# Engineering a nanobody against pyrimidine/purine nucleoside phosphorylase

The target is pyrimidine/purine nucleoside phosphorylase from Betaproteobacteria: MSITEKIDGIAVATKANVYFDGKCVSHGIQFADGTKKSVGVILPATLTFNTGAPEVMEGVAGSCRVRLKGPDGEPGEWKTYGAGQSFDVPGNSSFDIEVSGEPYHYICHFG

The starting nanobody, numbered sequentially rather than by an antibody scheme, is: EVQLVESGGGLVQAGGSLRLSCVASGITVSDHNMAWYRQPPGNERDWVATIDGLGANYADSVKGRFTVSRDNAKNTLYLQMNSLEPEDTATYYCWDQQSQIWGQGTLVTVSS

Folding the sequences together gives this model.
Amino acid sequence: MSITEKIDGIAVATKANVYFDGKCVSHGIQFADGTKKSVGVILPATLTFNTGAPEVMEGVAGSCRVRLKGPDGEPGEWKTYGAGQSFDVPGNSSFDIEVSGEPYHYICHFG
Amino acid sequence: EVQLVESGGGLVQAGGSLRLSCVASGITVSDHNMAWYRQPPGNERDWVATIDGLGANYADSVKGRFTVSRDNAKNTLYLQMNSLEPEDTATYYCWDQQSQIWGQGTLVTVSS
């Protein structure tokens, strides 16, 4: 597994996105070809996110537990992900994420 | 307290246009990732469009026909819907990603 330590050649939105009273903070980034992603951090907390487009969450540092919304609308099983690991989130859905101890750092890919 | 209030829905013939509004209070619309969703009768809520600091993204089914925008002076999110089709019939909801708050929805009915 490889860990992304830097991203070159991007525009970054200097105003951060602040979620859940500061427990999740991210910056939108845009590549030269128009592709948009975000980079962010989640502090120790348990949070619920809704998705529009499908997402891939790529771990950069720290670890988290994630459970996706199941087909019956009930939460699935918790699975653990750390640096260098990725997890897919279906579009038009939701997931719970739990961070304990150290902050979880990520890159969010859309589509 | 965050509140989102949608308006502008109604009955429109296929090929027509409507502009939906979502007036926000308790947040500054230009500082948040805002989205439109829709729920067709008897179906799950579907994502339509998102707007953030880097621009807008759209579901494939609405690309080229719908445009999301915002008016900072009125603290309002808009959805301009053109070339409407009967399949666009749904209750449309405004959503704020940061606060996770939904509006109450506005009904759009597209007749053939």
């Amino acid at each position: 597994m490889s860990i992304t330590e830097k991203i070159d050649g991007i525009a970054v939105a200097t105003k951060a996105n602040v979620y859940f009273d500061g427990k999740c903070v991210s910056h939108g980034i845009q590549f030269a070809d128009g592709t948009k992603k975000s980079v962010g951090v989640i502090l120790p907390a348990t949070l619920t996110f809704n998705t529009g487009a499908p997402e891939v969450m790529e771990g950069v540092a720290g670890s988290c537990r994630v459970r996706l919304k199941g087909p019956d609308g009930e939460p699935g099983e918790w699975k653990t992900y750390g640096a260098g690991q990725s997890f897919d989130v279906p579009g038009n859905s939701s997931f719970d994420i739990e961070v304990s101890g150290e902050p979880y750092h990520y890159i969010c890919h859309f589509g | 307290e965050v509140q989102l209030v949608e308006s502008g829905g109604g009955l429109v013939q296929a090929g027509g246009s409507l502009r939906l509004s979502c007036v926000a209070s308790g947040i500054t619309v230009s500082d948040h990732n805002m989205a439109w969703y829709r729920q067709p009768p008897g179906n799950e809520r579907d994502w339509v469009a998102t707007i953030d600091g880097l621009g807008a993204n759209y579901a494939d089914s609405v690309k080229g026909r719908f445009t999301v925008s915002r008016d900072n002076a009125k603290n309002t999110l808009y959805l301009q819907m053109n070339s409407l089709e009967p399949e666009d019939t749904a209750t449309y909801y405004c959503w704020d990603q940061q606060s996770q708050i939904w509006g109450q929805g506005t009904l759009v009915t597209v007749s053939s």

All structures and outcomes here are a model's predictions, plausible but untested by experiment.

## CDR2 and CDR3

The first design changes serine 30 to glycine, aspartate 52 to glutamate, asparagine 57 to threonine and glutamine 97 to glutamate. Ser30 has no lasting contact, Asp52 forms a salt bridge with target Lys36, Asn57 grazes that lysine, and Gln97 rests on target Tyr19. The set is predicted to be tolerated, without gain, so the starting nanobody remains the parent sequence on which designs are built. The salt bridge disappears, perhaps offset by new hydrogen bonds from Glu97 to target Tyr19 and from binder Gln98 to target Asn17.

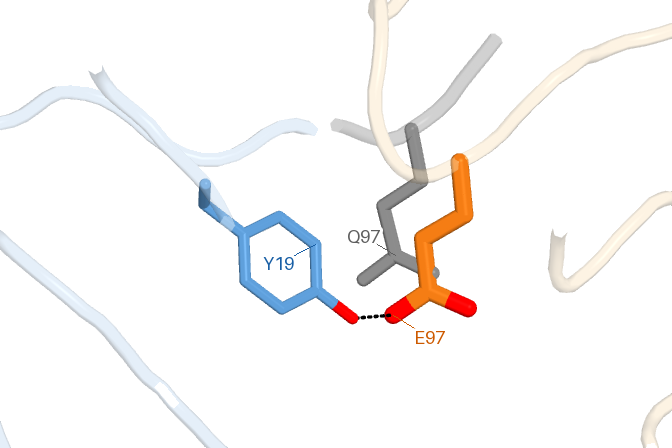
Glutamine 97 (gray) to glutamate (orange), beside target Tyr19 (blue). These views use one predicted model apiece and draw its polar contacts as dashes; some don't hold up in repeat predictions, and the text doesn't count them.

Next come glycine 55 to methionine and glutamine 97 to tryptophan. The Gly55 backbone hydrogen-bonds to target Lys36, while Gln97 meets target Tyr19. Predicted binding is weaker. The model cannot place this nanobody reliably, so crowding by the larger side chains is only a guess.

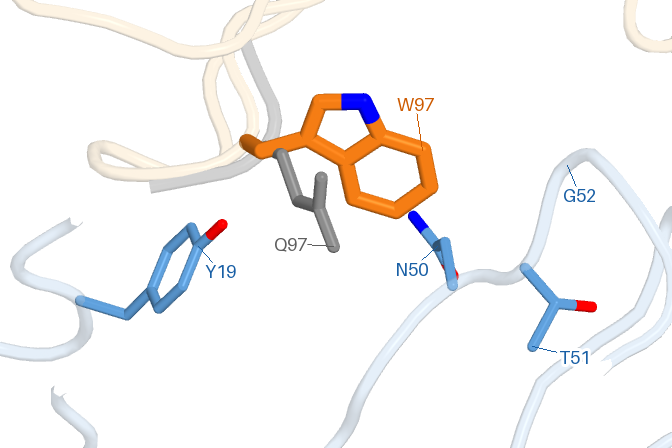
Glutamine 97 to tryptophan, with target Tyr19, Asn50, Thr51 and Gly52.

Another design combines leucine 54 to phenylalanine, glutamine 97 to methionine, glutamine 98 to asparagine and serine 99 to threonine. Leu54 lies on a target patch formed by Ala13, Gly28, Ile29, Gln30 and Lys36, both glutamines touch target Tyr19, and Ser99 has no regular partner. The design outperforms in silico and becomes the parent sequence.

Phe54 now also reaches target Ala11, and Met97 and Asn98 stay against target Tyr19. Binder Glu44 gains a salt bridge to target Lys69, while polar links from binder Asp31, Tyr37 and Arg45 to target Lys15, Thr51 and Asn92, respectively, are lost. The broad ring may cover the patch better, although the four replacements cannot be judged separately here.

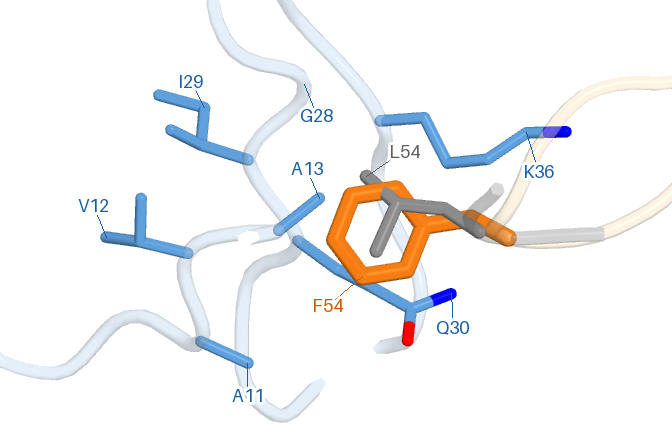
Leucine 54 to phenylalanine, with target Ala11 to Ala13, Gly28 to Gln30 and Lys36.

Changing methionine 97 to valine alters a contact with target Tyr19. It is predicted to impair binding. No dependable complex emerges, but a short, branched side chain may fail to reach the ring.

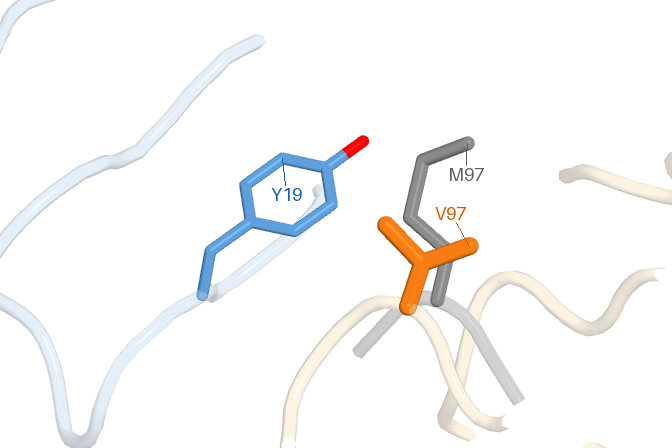
Methionine 97 to valine, beside target Tyr19.

The replacement of phenylalanine 54 to aspartate acts on the patch around target Ile29. This design underperforms in silico. Its placement is uncertain, though a small, charged group would probably shed water here with little packing in return.

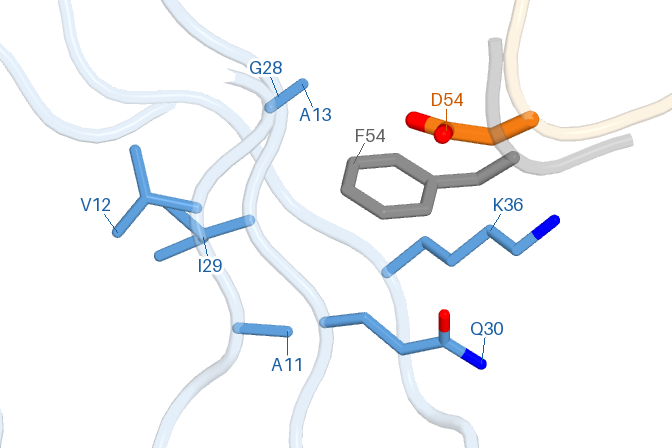
Phenylalanine 54 to aspartate, near target Ala13, Ile29 and Lys36.

Threonine 28 to alanine is paired with asparagine 57 to threonine. Thr28 has no consistent contact, and Asn57 brushes target Lys36. The pair is predicted to be damaging. The binding arrangement is unresolved, and such sparse contacts do not explain the loss.

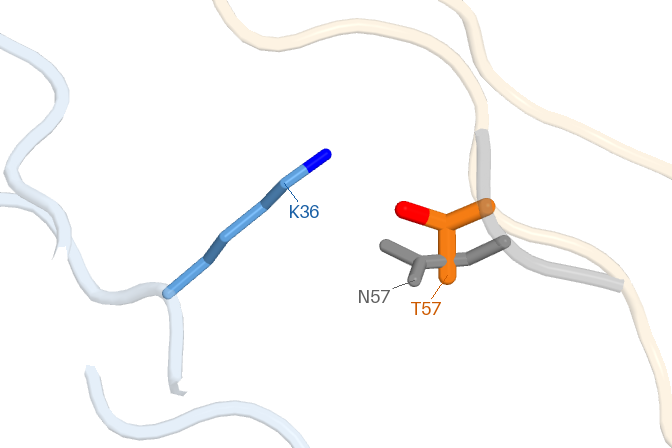
Asparagine 57 to threonine, beside target Lys36.

Aspartate 52 to glycine and asparagine 98 to glycine involve the salt bridge to target Lys36 and packing on target Tyr19. Predicted binding is much weaker, with no trustworthy structure. Removing both side chains may cost contacts and loosen two loops at once.

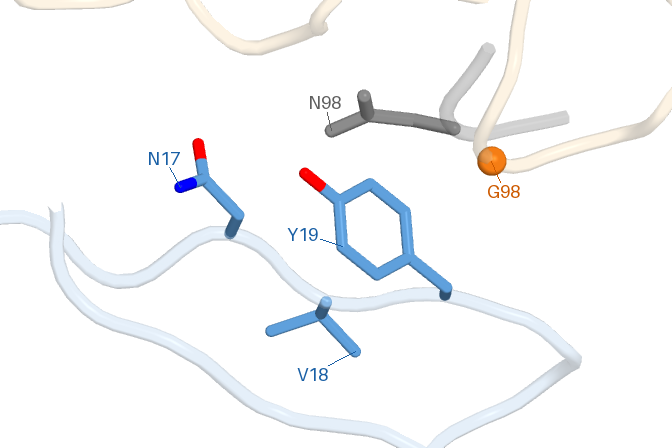
Asparagine 98 to glycine, with target Asn17, Val18 and Tyr19.

The next design changes aspartate 31 to glutamate, phenylalanine 54 to leucine, alanine 56 to proline and glutamine 100 to leucine. On the target, the old residues meet Lys15, the Ile29 patch, Lys36 (faintly) and Phe20, respectively. It underperforms badly in silico and finds no settled orientation. Losing the ring or constraining CDR2 with proline could contribute.

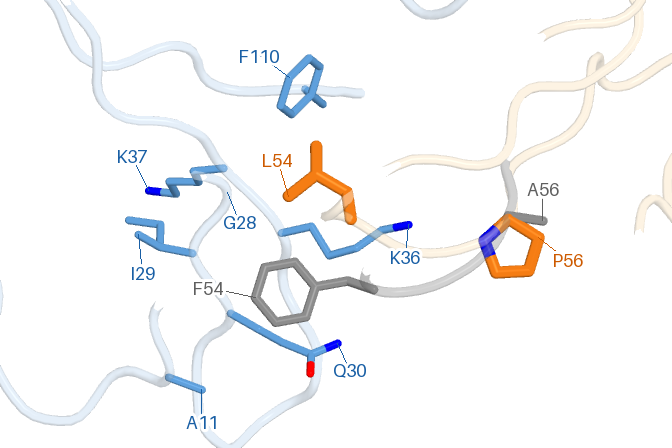
Phenylalanine 54 to leucine and alanine 56 to proline, overlaid on the parent's pose near target Ile29, Lys36 and Phe110.

Phenylalanine 54 to histidine exchanges the ring on the patch around target Ile29. This is predicted to impair binding severely. The geometry is uncertain, but a smaller, polar ring seems a poor substitute for a hydrophobic one.

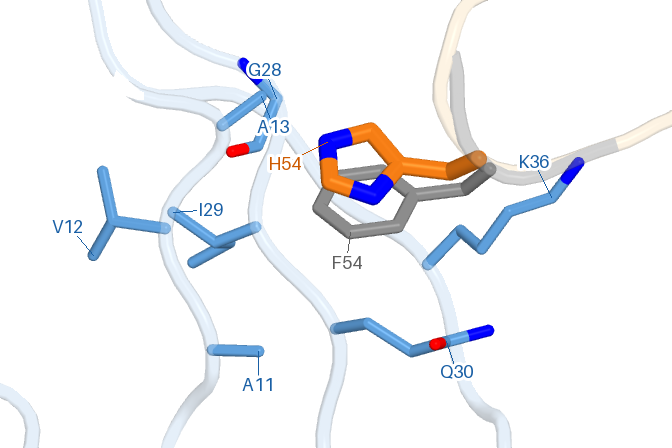
Phenylalanine 54 to histidine, overlaid on the parent's pose near target Ala13, Ile29 and Lys36.

## CDR1 and its neighbouring loops

Aspartate 31 to glutamate and tryptophan 95 to glutamine alter residues lying against target Lys15 and Asn50, respectively. Predicted binding is weaker. Glu31 keeps its contact, but Gln95 hardly reaches its partner, and binder Met97 leaves target Tyr19. The large tryptophan may both touch the target and support CDR3.

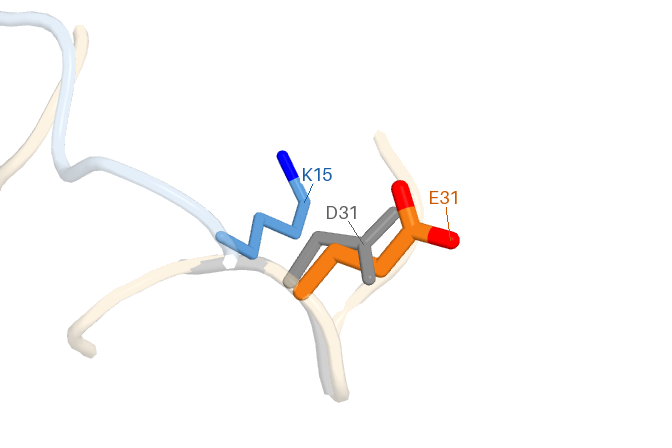
Aspartate 31 to glutamate, beside target Lys15.

Asparagine 33 to isoleucine accompanies phenylalanine 54 to tyrosine. Asn33 hydrogen-bonds to target Tyr19, and Phe54 covers the target's Ile29 patch. The combination is predicted to be damaging and yields no reliable complex. Isoleucine's side chain cannot hydrogen-bond, and the added hydroxyl may fit the patch poorly.

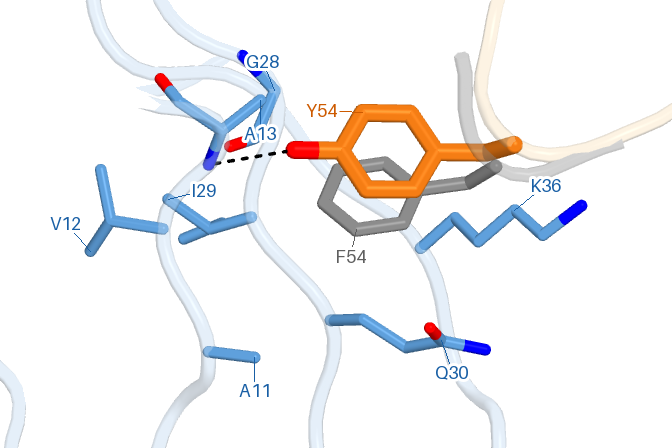
Phenylalanine 54 to tyrosine, near target Ala13, Ile29 and Lys36.

## CDR2 around target Lys36

Asparagine 57 to threonine now appears alone, at a position that skims target Lys36. It is predicted to improve binding and joins the parent sequence. Thr57 touches the lysine just as lightly, so contacts do not explain the gain. The result suggests that threonine 28 to alanine was the liability in the earlier pairing.

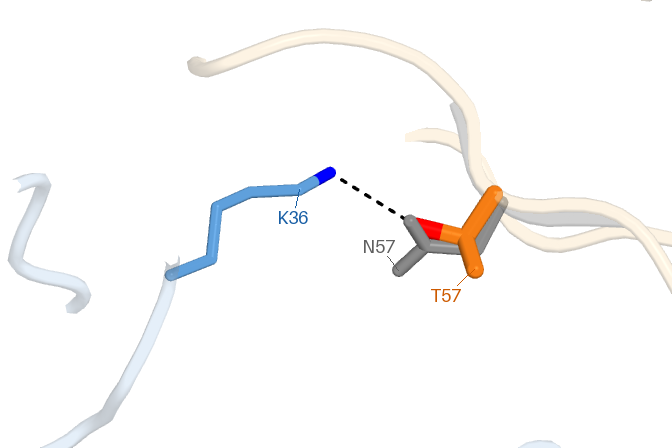
Asparagine 57 to threonine, with target Lys36.

Aspartate 52 to glutamine neutralizes the salt-bridge partner of target Lys36. Predicted binding is about the same, and the parent sequence stands. Gln52 only grazes target Phe110, so the bridge appears dispensable, perhaps because water competes for these charges.

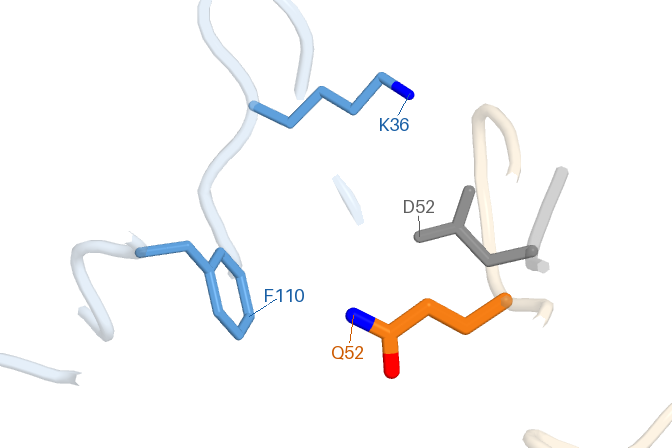
Aspartate 52 to glutamine, with target Lys36 and Phe110.

Aspartate 52 to tyrosine replaces the same bridging residue, while glycine 53 to alanine changes a neighbour with no stable contact. Predicted binding is much stronger, and both enter the parent sequence. Tyr52 lies against target Phe110, Ala53 brushes target Ala13, and binder Asn98 gains a hydrogen bond to target Asn17. Packing between aromatic rings and a stiffer loop may both help.

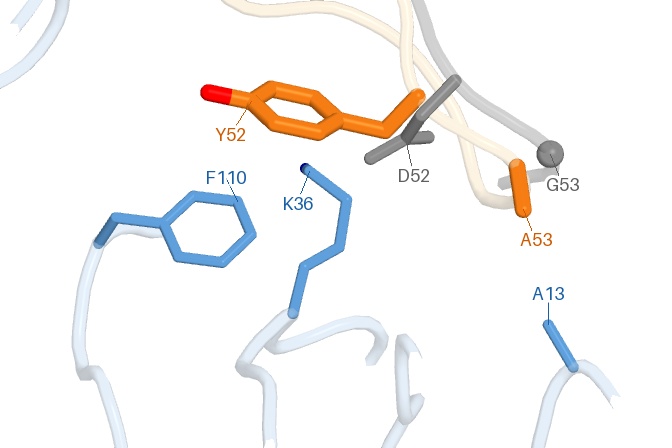
Aspartate 52 to tyrosine and glycine 53 to alanine, with target Ala13, Lys36 and Phe110.

Tyrosine 52 to glutamate and phenylalanine 54 to leucine alter the contacts with target Phe110 and the Ile29 patch, which now includes target Val12. The design underperforms in silico. Glu52 finds no lasting partner, and Leu54 loses target Ala11, Val12 and Gln30, although its backbone hydrogen-bonds to target Lys36. The bond from binder Asn98 to target Asn17 also goes. Reduced packing is the likely cost.

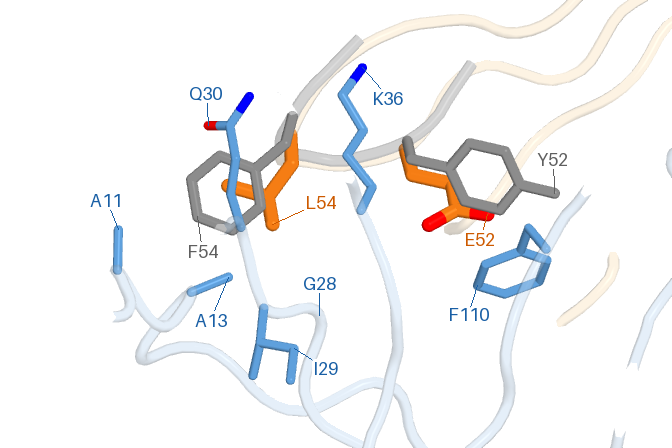
Tyrosine 52 to glutamate and phenylalanine 54 to leucine, near target Ile29, Lys36 and Phe110.

## The target's Tyr19 strand and Ile29 patch

One design combines asparagine 33 to histidine, tyrosine 52 to valine, tryptophan 95 to histidine and asparagine 98 to glutamate. The first three contact target Tyr19, Phe110 and Asn50, respectively, while Asn98 meets target Asn17 and Tyr19. Together they are predicted to impair binding.

His33 keeps the hydrogen bond, and Glu98 adds a salt bridge to target Lys15 and hydrogen bonds to the target backbone at Val18 and Phe20. However, Val52 and His95 make little or no contact, binder Met97 leaves target Tyr19, and binder Asp31 loses the bridge to target Lys15 that the parent had regained. The new polar links apparently cannot repay these losses.

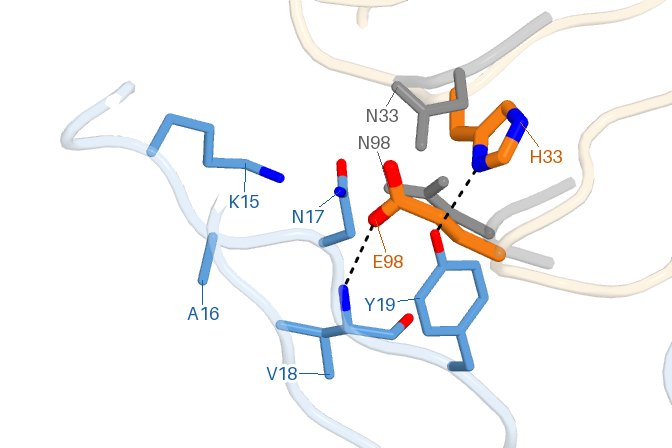
Asparagine 98 to glutamate and asparagine 33 to histidine, along target Lys15 to Tyr19.

Asparagine 33 to aspartate and phenylalanine 54 to leucine revisit the hydrogen bond to target Tyr19 and the Ile29 patch. Predicted binding is far weaker. Asp33 bonds to target Asn17 and Tyr19, but binder Asn98 loses its own bond to Asn17. Leu54 gives up target Ala11 and Val12 and trades packing on target Lys36 for a backbone hydrogen bond. Thinner coverage and a disturbed polar network may add up.

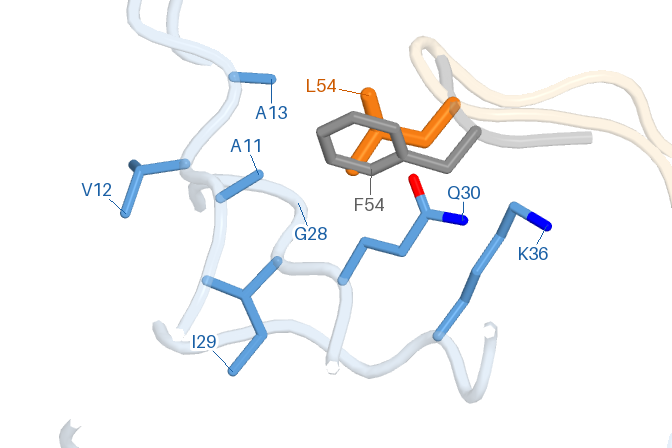
Phenylalanine 54 to leucine, near target Ala11, Val12, Ile29 and Lys36.

Phenylalanine 54 to tyrosine, on the same patch, is combined with alanine 56 to leucine, at the edge of target Lys36. The pair is predicted to be highly damaging. Tyr54 gains a backbone hydrogen bond to that lysine but packs only against target Ala13, Gly28 and Lys36, and Leu56 holds no contact. Either the hydroxyl or the leucine's bulk may displace the ring.

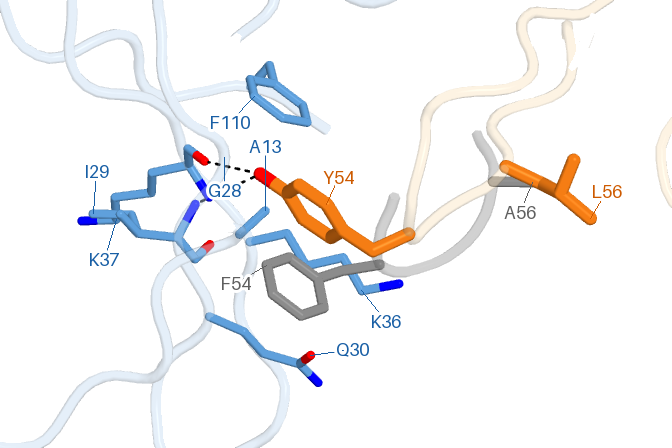
Phenylalanine 54 to tyrosine and alanine 56 to leucine, near target Ala13, Gly28 and Lys36.

Asparagine 33 to phenylalanine comes with threonine 57 to aspartate. Asn33 hydrogen-bonds to target Tyr19, and Thr57 lightly touches target Lys36 and Ala53. In silico, the design greatly underperforms. Phe33 rests on target Asn17 and Asp57 forms a salt bridge with target Lys36, but the hydrogen bonds from binder positions 33 and 98 vanish. These probably matter more than the added charge pair.

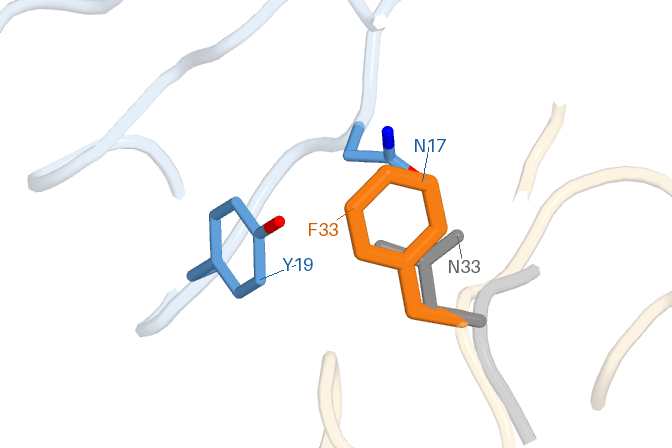
Asparagine 33 to phenylalanine, with target Asn17 and Tyr19.

## The whole interface

The best design carries Tyr52, Ala53, Phe54, Thr57, Met97, Asn98 and Thr99. Its interface is modelled with confidence, and its predicted binding is far stronger than the starting nanobody's.

Its sequence is: EVQLVESGGGLVQAGGSLRLSCVASGITVSDHNMAWYRQPPGNERDWVATIYAFGATYADSVKGRFTVSRDNAKNTLYLQMNSLEPEDTATYYCWDMNTQIWGQGTLVTVSS

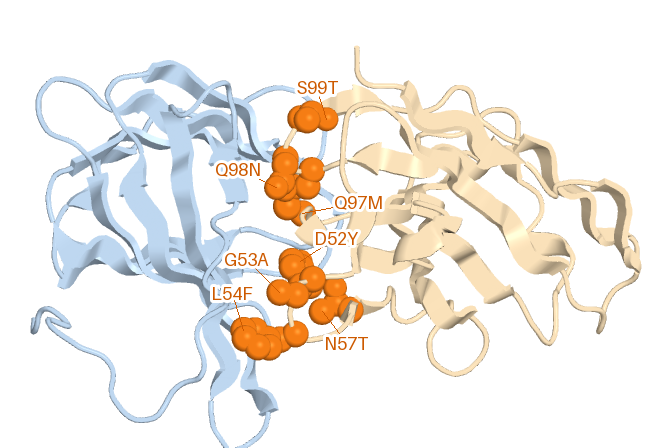
The final complex, with the target pale blue, the binder pale orange and side chains that differ from the start as orange spheres.

The predictions favor two aromatic side chains in CDR2: phenylalanine at 54, spread over the target's Ile29 patch, and tyrosine at 52 against target Phe110, tested only together with alanine at 53. Threonine is preferred to asparagine at 57. Along target Asn17 and Tyr19, they favor small, neutral hydrogen-bonding residues at 33 and 98 and a long, flexible side chain at 97. Binder Asp31, Trp95 and Gln100 meet target Lys15, Asn50 and Phe20, respectively, while the nanobody's framework residues Asp46 and Trp47, never varied, hold target Asn92.

The predictions argue against aspartate or histidine at 54 and valine at 97. Leucine or tyrosine at 54, hydrophobic residues at 33, smaller residues at 95 and glycines at 52 and 98 also look unfavorable, though they are tested only in combinations. Above all, the predictions discourage giving up packing or established hydrogen bonds for an extra salt bridge.